The target was the small regulatory subunit of acetolactate synthase isozyme II from Hahella.

Target sequence: MNAKPHPQTIFECKISSQPGALERVMRVVRVRGFQVEDLRLQRLPDGYEAQLTVSGSRPPETLLRQLQKLLDVKGLKALNQPTQTSTPELACA

Starting antibody Fv, numbered sequentially along each chain: VH: QVQLVQSGAEVKKPGSSVKVSCKASGGTLIGSNIHWVRQAPGQGLEWMGIILPRLGITYYNQRFKGRVTITADESTSTAYMELSSLRSEDTAVYYCARENLRSTEIKSMDVWGQGTLVTVSS VL: DIVMTQTPLSLSVTPGQPASISCRSSQSLDDDDDDRDLHWYLQKPGQSPQLLIYEISNRFSGVPDRFSGSGSGTDFTLKISRVEAEDVGVYYCMQDNGSPITFGQGTKLEIK

Backbone model:
Amino acid sequence: MNAKPHPQTIFECKISSQPGALERVMRVVRVRGFQVEDLRLQRLPDGYEAQLTVSGSRPPETLLRQLQKLLDVKGLKALNQPTQTSTPELACA
Amino acid sequence: QVQLVQSGAEVKKPGSSVKVSCKASGGTLIGSNIHWVRQAPGQGLEWMGIILPRLGITYYNQRFKGRVTITADESTSTAYMELSSLRSEDTAVYYCARENLRSTEIKSMDVWGQGTLVTVSS
Amino acid sequence: DIVMTQTPLSLSVTPGQPASISCRSSQSLDDDDDDRDLHWYLQKPGQSPQLLIYEISNRFSGVPDRFSGSGSGTDFTLKISRVEAEDVGVYYCMQDNGSPITFGQGTKLEIK
Repeated sequence: MNAKPHPQTIFECKISSQPGALERVMRVVRVRGFQVEDLRLQRLPDGYEAQLTVSGSRPPETLLRQLQKLLDVKGLKALNQPTQTSTPELACA
Repeated sequence: QVQLVQSGAEVKKPGSSVKVSCKASGGTLIGSNIHWVRQAPGQGLEWMGIILPRLGITYYNQRFKGRVTITADESTSTAYMELSSLRSEDTAVYYCARENLRSTEIKSMDVWGQGTLVTVSS
Repeated sequence: DIVMTQTPLSLSVTPGQPASISCRSSQSLDDDDDDRDLHWYLQKPGQSPQLLIYEISNRFSGVPDRFSGSGSGTDFTLKISRVEAEDVGVYYCMQDNGSPITFGQGTKLEIK
């Protein structure tokens, strides 16, 4: 974790029930350099309904562009729009 | 088969604004992200920003310091880029470029508009 | 900003001879096995840029197999095994690993 907090991106999507689908989504988050701050996951008969809160120093558009392209991911929606200059104050050691 | 057709060349005075349109022909903007890239005469390519229409999100190159606004109207399959507070160094050809979200192979700008020359002179 | 540095900036080639264009990034563009954020574009005289190679080494549809891309980390190369007259133009590398997206300065390819 950096001394200053990074902007957060919150999104939701449906993730398919195919083997490894959830892992592929989480791999994209990791590869794009983002940290998962919160994950809410509801199992459905045909997959998952997911809401993720992520943060990182890299631009969130690189993550969202890649998530949009995953065949495992449907109905991707941004729940808040991150600001490139807005960062919560964080007292860190 | 998708083509991006941009609005025509414009001559502008310093301090004014320009709005360039980019219409998808032979397809729609659904399933696409739209980038804007400019090229000053005799110079290289400079990325200005991207709109992700299905997410309602836009990202900008900070070098434009809030002078750029990118929008899209999916009902007309048209994206727009507006550059305000024009300066002579904003004289350039402005391109829109598509990132196709429905291709499993292509992960980059694969279709470009023909370009729109914007000339800023006093 | 990630700086993309191309060499050479100008290249004059006899038809049928090979050409090689180098692109170096100021930061690594492939931190992991699927993070391949380097692309090549060709802008022919009087035309818009066109995608040539995506994700380091994949030829875009309709691109002849004499074009190939390679590289990793910070060092990338576009090769043309036998240059033809229609290959004339300016070649740009581009990264979308960071923000803003940035291009190299361009390499102008001419025929001797």

All structures and outcomes here were computed, and none was tested in the lab.

## Heavy-chain I106→N

In the starting design, heavy-chain I106 in CDR-H3 only grazed the target's K69. Replacing it with asparagine was predicted to be helpful, and this mutant became the best design so far. N106 lightly touched target R65, Q66 and K69, while heavy-chain S108 gained a hydrogen bond to R65. A small amide probably suited these polar neighbours better than a hydrocarbon did.

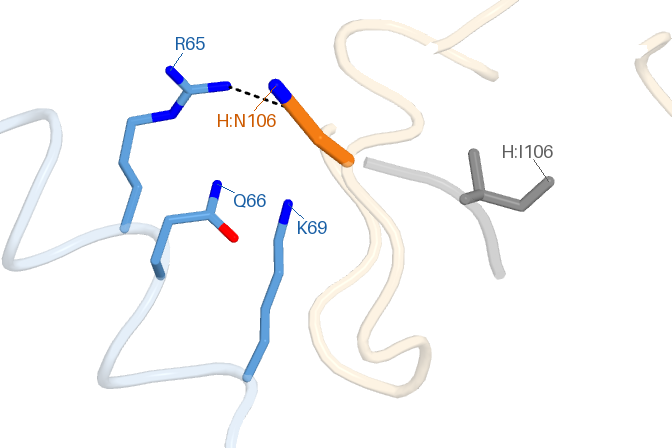
Heavy-chain I106→N, with the old side chain in gray laid onto the new pose, the new one in orange, and target R65, Q66 and K69 in blue. Throughout, dashed lines are the polar contacts of just the one model drawn; the text follows the consensus of the predictions, so the two can differ.

## Heavy-chain N33→M

Heavy-chain N33 in CDR-H1 formed a hydrogen bond with target Q68. Methionine here was predicted to be very harmful and was not kept. The mutant could not be placed reliably on the target, plausibly because methionine is longer and cannot reproduce the amide's hydrogen bonding.

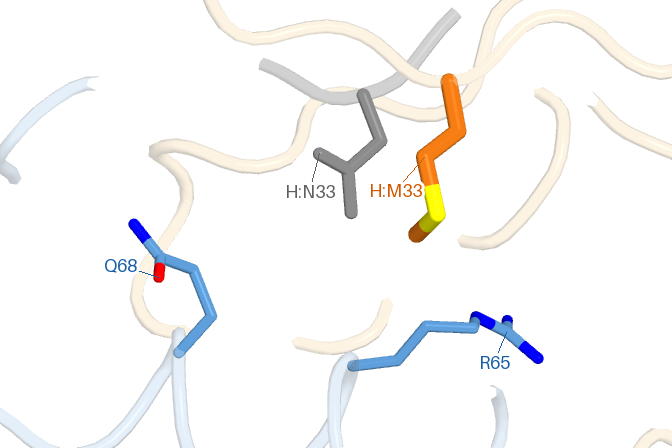
Heavy-chain N33→M beside target R65 and Q68.

## Light-chain D34→W

In CDR-L1, light-chain D34 made a salt bridge with target R27 and rested against V31. Tryptophan was predicted to be harmless but no improvement, so aspartate stayed. W34 kept the V31 contact, while the salt bridge and the heavy-chain S108 hydrogen bond disappeared. Neither seemed essential.

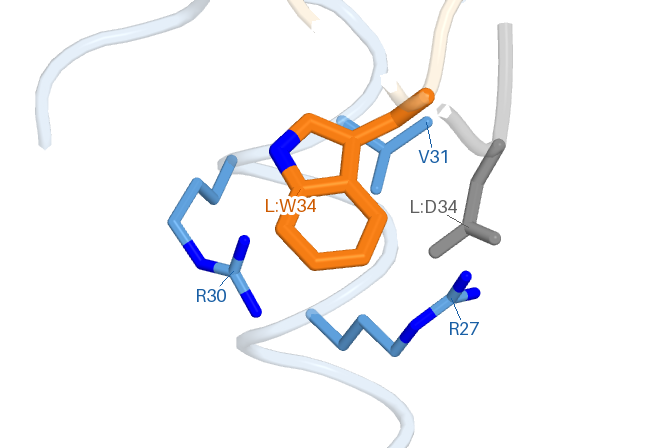
Light-chain D34→W with target R27, R30 and V31.

## Heavy-chain E99→R

Heavy-chain E99 in CDR-H3 lay against target R65 and K69 and formed salt bridges with both. Reversing its charge was predicted to be severely harmful, and no dependable binding pose emerged. Arginine would trade those attractions for repulsion, the likely cause of the decline.

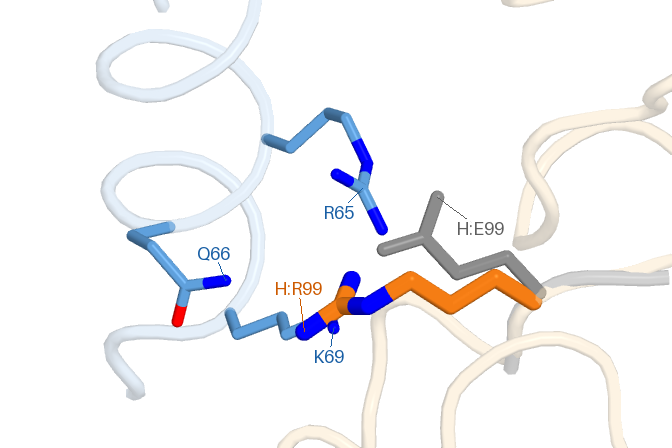
Heavy-chain E99→R laid onto the earlier pose, with target R65, Q66 and K69.

## Heavy-chain L101→M

Nearby in CDR-H3, heavy-chain L101 packed against target Q68 and K69. The methionine mutant was predicted to be harmful and was set aside. M101 still touched Q68 but lost K69. Elsewhere, heavy-chain I57 gained contact with target Q81, and heavy-chain S108 lost its bond to R65. Leucine's branched shape may have covered this spot better.

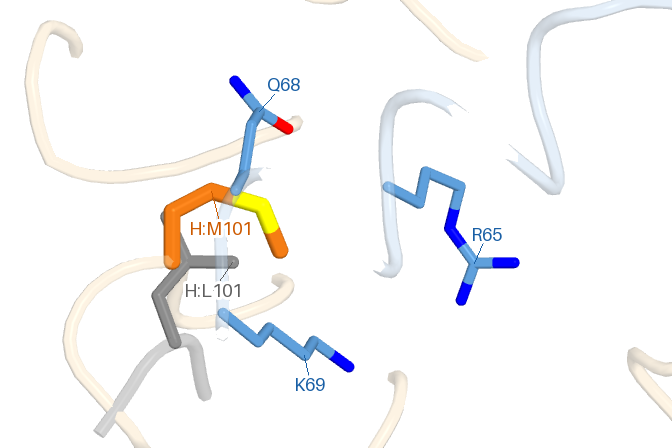
Heavy-chain L101→M near target R65, Q68 and K69.

## Heavy-chain L52→V

Heavy-chain L52 in CDR-H2 leaned on target Q68. Shortening it to valine was predicted to be very harmful. The resulting pose was too uncertain to interpret, but valine may have fallen short of Q68, or its branching near the backbone may have disturbed the loop.

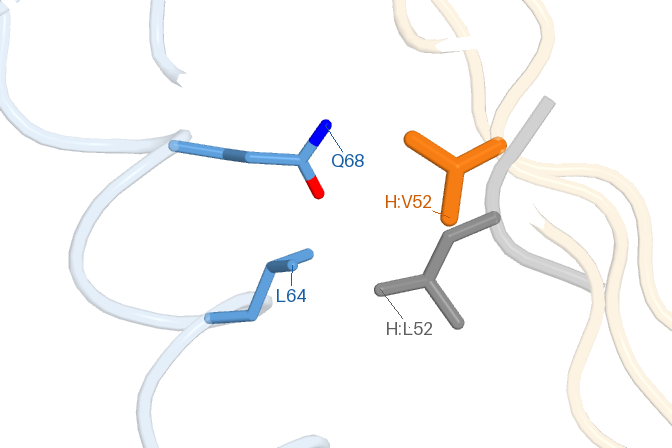
Heavy-chain L52→V beside target L64 and Q68.

## Heavy-chain T58→Y

Also in CDR-H2, heavy-chain T58 had no consistent contact with the target. Tyrosine was predicted to be harmless, leaving the best design so far unchanged. The ring merely brushed target E89, apparently too lightly to matter.

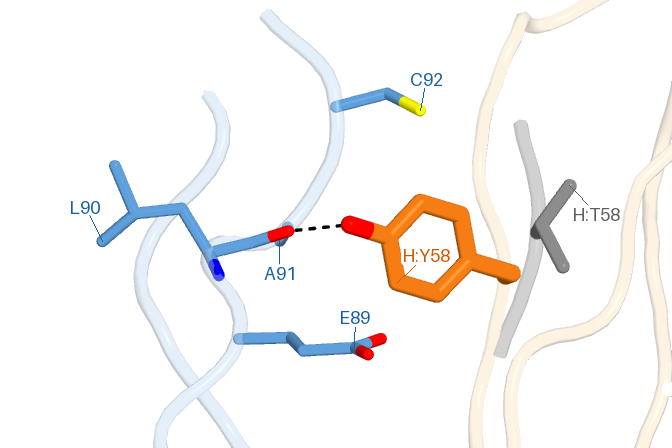
Heavy-chain T58→Y with target E89, L90, A91 and C92.

## Light-chain S99→Y

Light-chain S99 in CDR-L3 sat against target P59 and hydrogen-bonded to E61. The prediction for tyrosine was strongly harmful, with no trustworthy arrangement of the complex. Both side chains carry a hydroxyl, but tyrosine holds it much farther out, on a ring that probably did not fit.

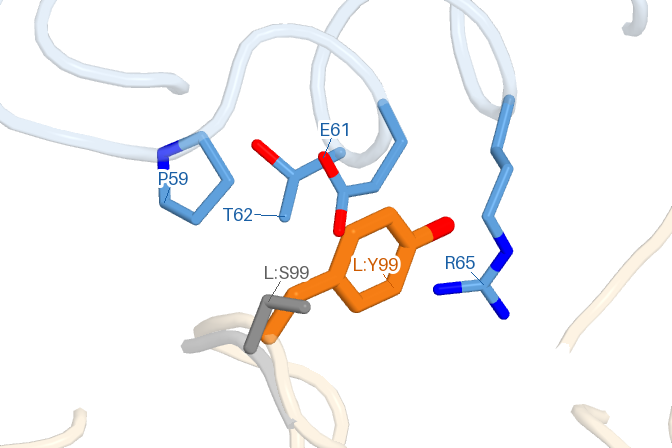
Light-chain S99→Y laid onto the earlier pose, with target P59, E61, T62 and R65.

## Light-chain D34→L

This mutant returned to light-chain D34, which paired with target R27 and touched V31. Leucine was predicted to be harmless, with no gain to carry forward. L34 made only glancing contact with R27. Together with the tryptophan result, this suggested that the salt bridge contributed little overall.

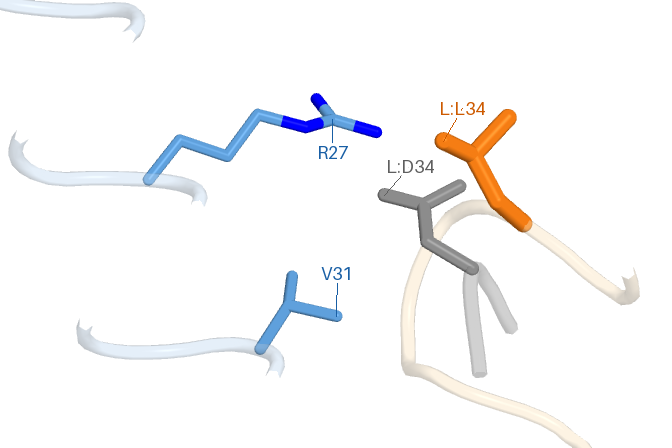
Light-chain D34→L near target R27 and V31.

## Light-chain D32→Q

Light-chain D32, another CDR-L1 aspartate, formed a salt bridge with target R30. The replacement was predicted to be neutral and was not retained. Glutamine hydrogen-bonded to R30 and touched V31, while heavy-chain I57 picked up target Q81. These contacts may have offset the lost charge pairing.

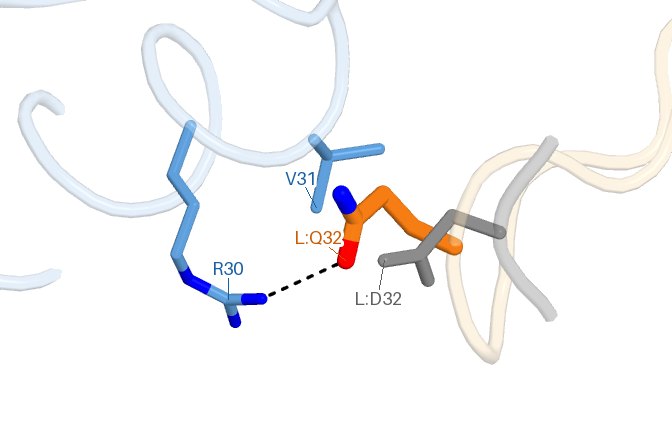
Light-chain D32→Q beside target R30 and V31.

## Light-chain D31→L

Next door, light-chain D31 made no lasting contact with the target. Leucine was predicted to be helpful, and it joined heavy-chain N106 in the best design so far. L31 packed against target V31 and R32. A nonpolar side chain likely suited the valine and the hydrocarbon stretch of the arginine, putting an idle position to use.

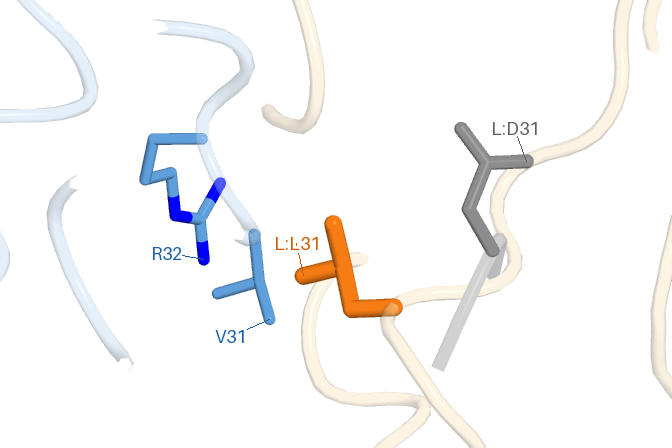
Light-chain D31→L, with the old binder laid onto the new pose beside target V31 and R32.

## Heavy-chain L52→Y

In the updated design, heavy-chain L52 just skimmed target L64 and Q68. Enlarging it to tyrosine was predicted to be very harmful. The ring packed against target L64, R65 and Q68, but the antibody shifted. Heavy-chain R54 gained a hydrogen bond to the Q68 backbone and light-chain D33 reached target V31, while heavy-chain I50 and Y59 lost their contacts with target R65 and P60, respectively. The added bulk seemed to cost more in overall fit than the new contacts repaid.

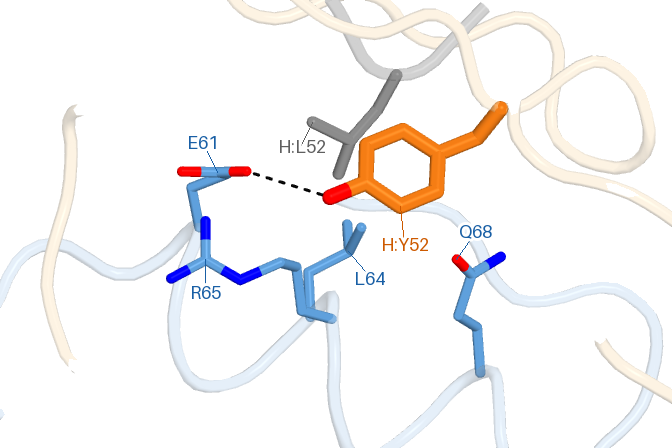
Heavy-chain L52→Y among target E61, L64, R65 and Q68.

## Heavy-chain L52→H

Histidine was next to replace heavy-chain L52, with its faint contacts to target L64 and Q68. This too was predicted to be very harmful, and it gave no reliable pose. With a smaller side chain and both rings faring badly, the position appeared to depend on leucine's particular shape.

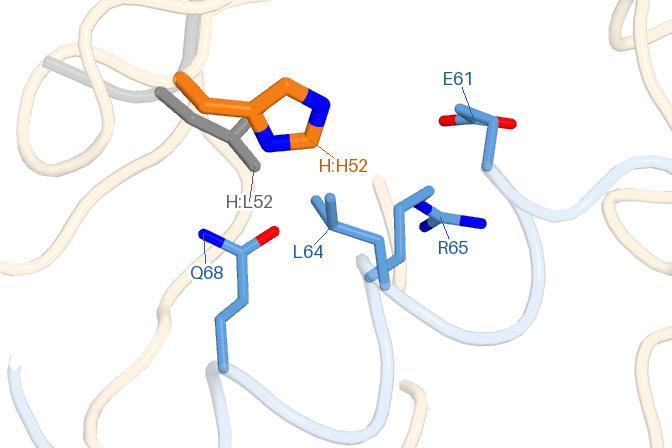
Heavy-chain L52→H with target E61, L64, R65 and Q68.

## Light-chain I101→H

Light-chain I101 in CDR-L3 was in marginal contact with target E61. Histidine was predicted to be very helpful, making this mutant the best design so far. H101 packed against E61 and hydrogen-bonded to it, probably giving the carboxylate a polar partner that isoleucine could not supply. The heavy-chain S108 bond to target R65 was lost, again suggesting that it was dispensable.

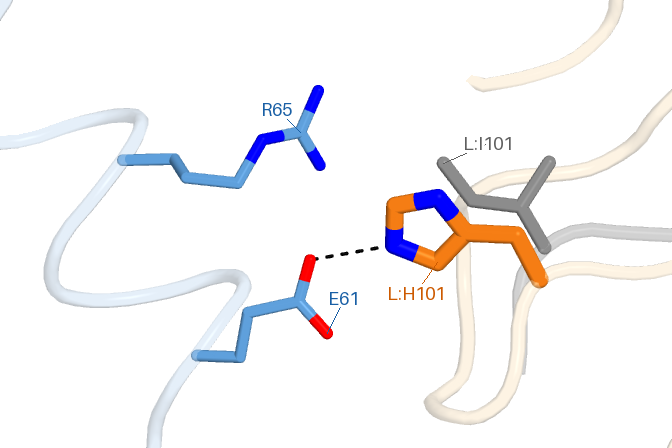
Light-chain I101→H beside target E61 and R65.

## Light-chain P100→W

Light-chain P100 in CDR-L3 had no persistent contact with the target. Tryptophan was predicted to be severely harmful, and the complex could not be modelled with confidence. Direct contacts did not explain this. Proline may have shaped the loop so that light-chain S99 and H101 faced target E61, or tryptophan may simply have been too large.

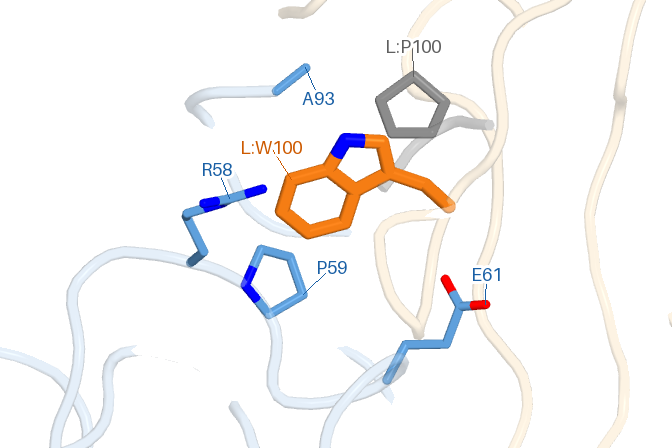
Light-chain P100→W laid onto the earlier pose, with target R58, P59, E61 and A93.

## What the predictions favored

The best design overall carried heavy-chain I106→N and light-chain D31→L/I101→H. It was predicted to be far better than the start, with a confidently modelled interface.

Final sequence: VH: QVQLVQSGAEVKKPGSSVKVSCKASGGTLIGSNIHWVRQAPGQGLEWMGIILPRLGITYYNQRFKGRVTITADESTSTAYMELSSLRSEDTAVYYCARENLRSTENKSMDVWGQGTLVTVSS VL: DIVMTQTPLSLSVTPGQPASISCRSSQSLDLDDDDRDLHWYLQKPGQSPQLLIYEISNRFSGVPDRFSGSGSGTDFTLKISRVEAEDVGVYYCMQDNGSPHTFGQGTKLEIK

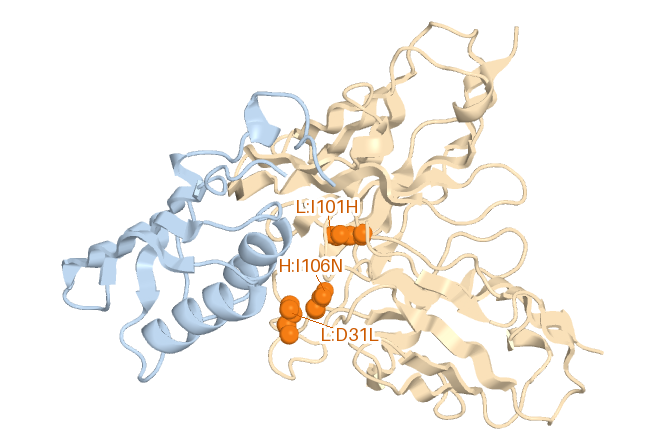
The final complex, with the target in pale blue, the antibody in pale orange, and heavy-chain I106→N and light-chain D31→L/I101→H as orange spheres.

Along the target helix spanning E61 to K69, the predictions favored well-matched polar partners. Heavy-chain E99 supplied a negative charge for R65 and K69, joined at R65 by light-chain D96, which was never varied. Small amides suited heavy-chain 33, opposite Q68, and heavy-chain 106. Target E61 was best served by hydrogen bonds from a compact serine at light-chain 99 and a histidine at light-chain 101, the replacement with the largest predicted gain.

Around those polar contacts, shape seemed to matter. Leucine was preferred at heavy-chain 52 and 101, even over similar hydrophobic residues. Heavy-chain I50, L55 and Y59 added packing on and beside the same helix, though their importance went untested.

At the target's R27 to R32 patch, the predictions favored a nonpolar leucine at light-chain 31, against V31 and R32. The aspartates at light-chain 32 and 34 formed salt bridges there, but either could be replaced on its own with little effect.

The changes to avoid, according to the predictions, were a positive charge at heavy-chain 99, a long nonpolar side chain at heavy-chain 33, a shorter or aromatic residue at heavy-chain 52, and bulky rings at light-chain 99 or 100.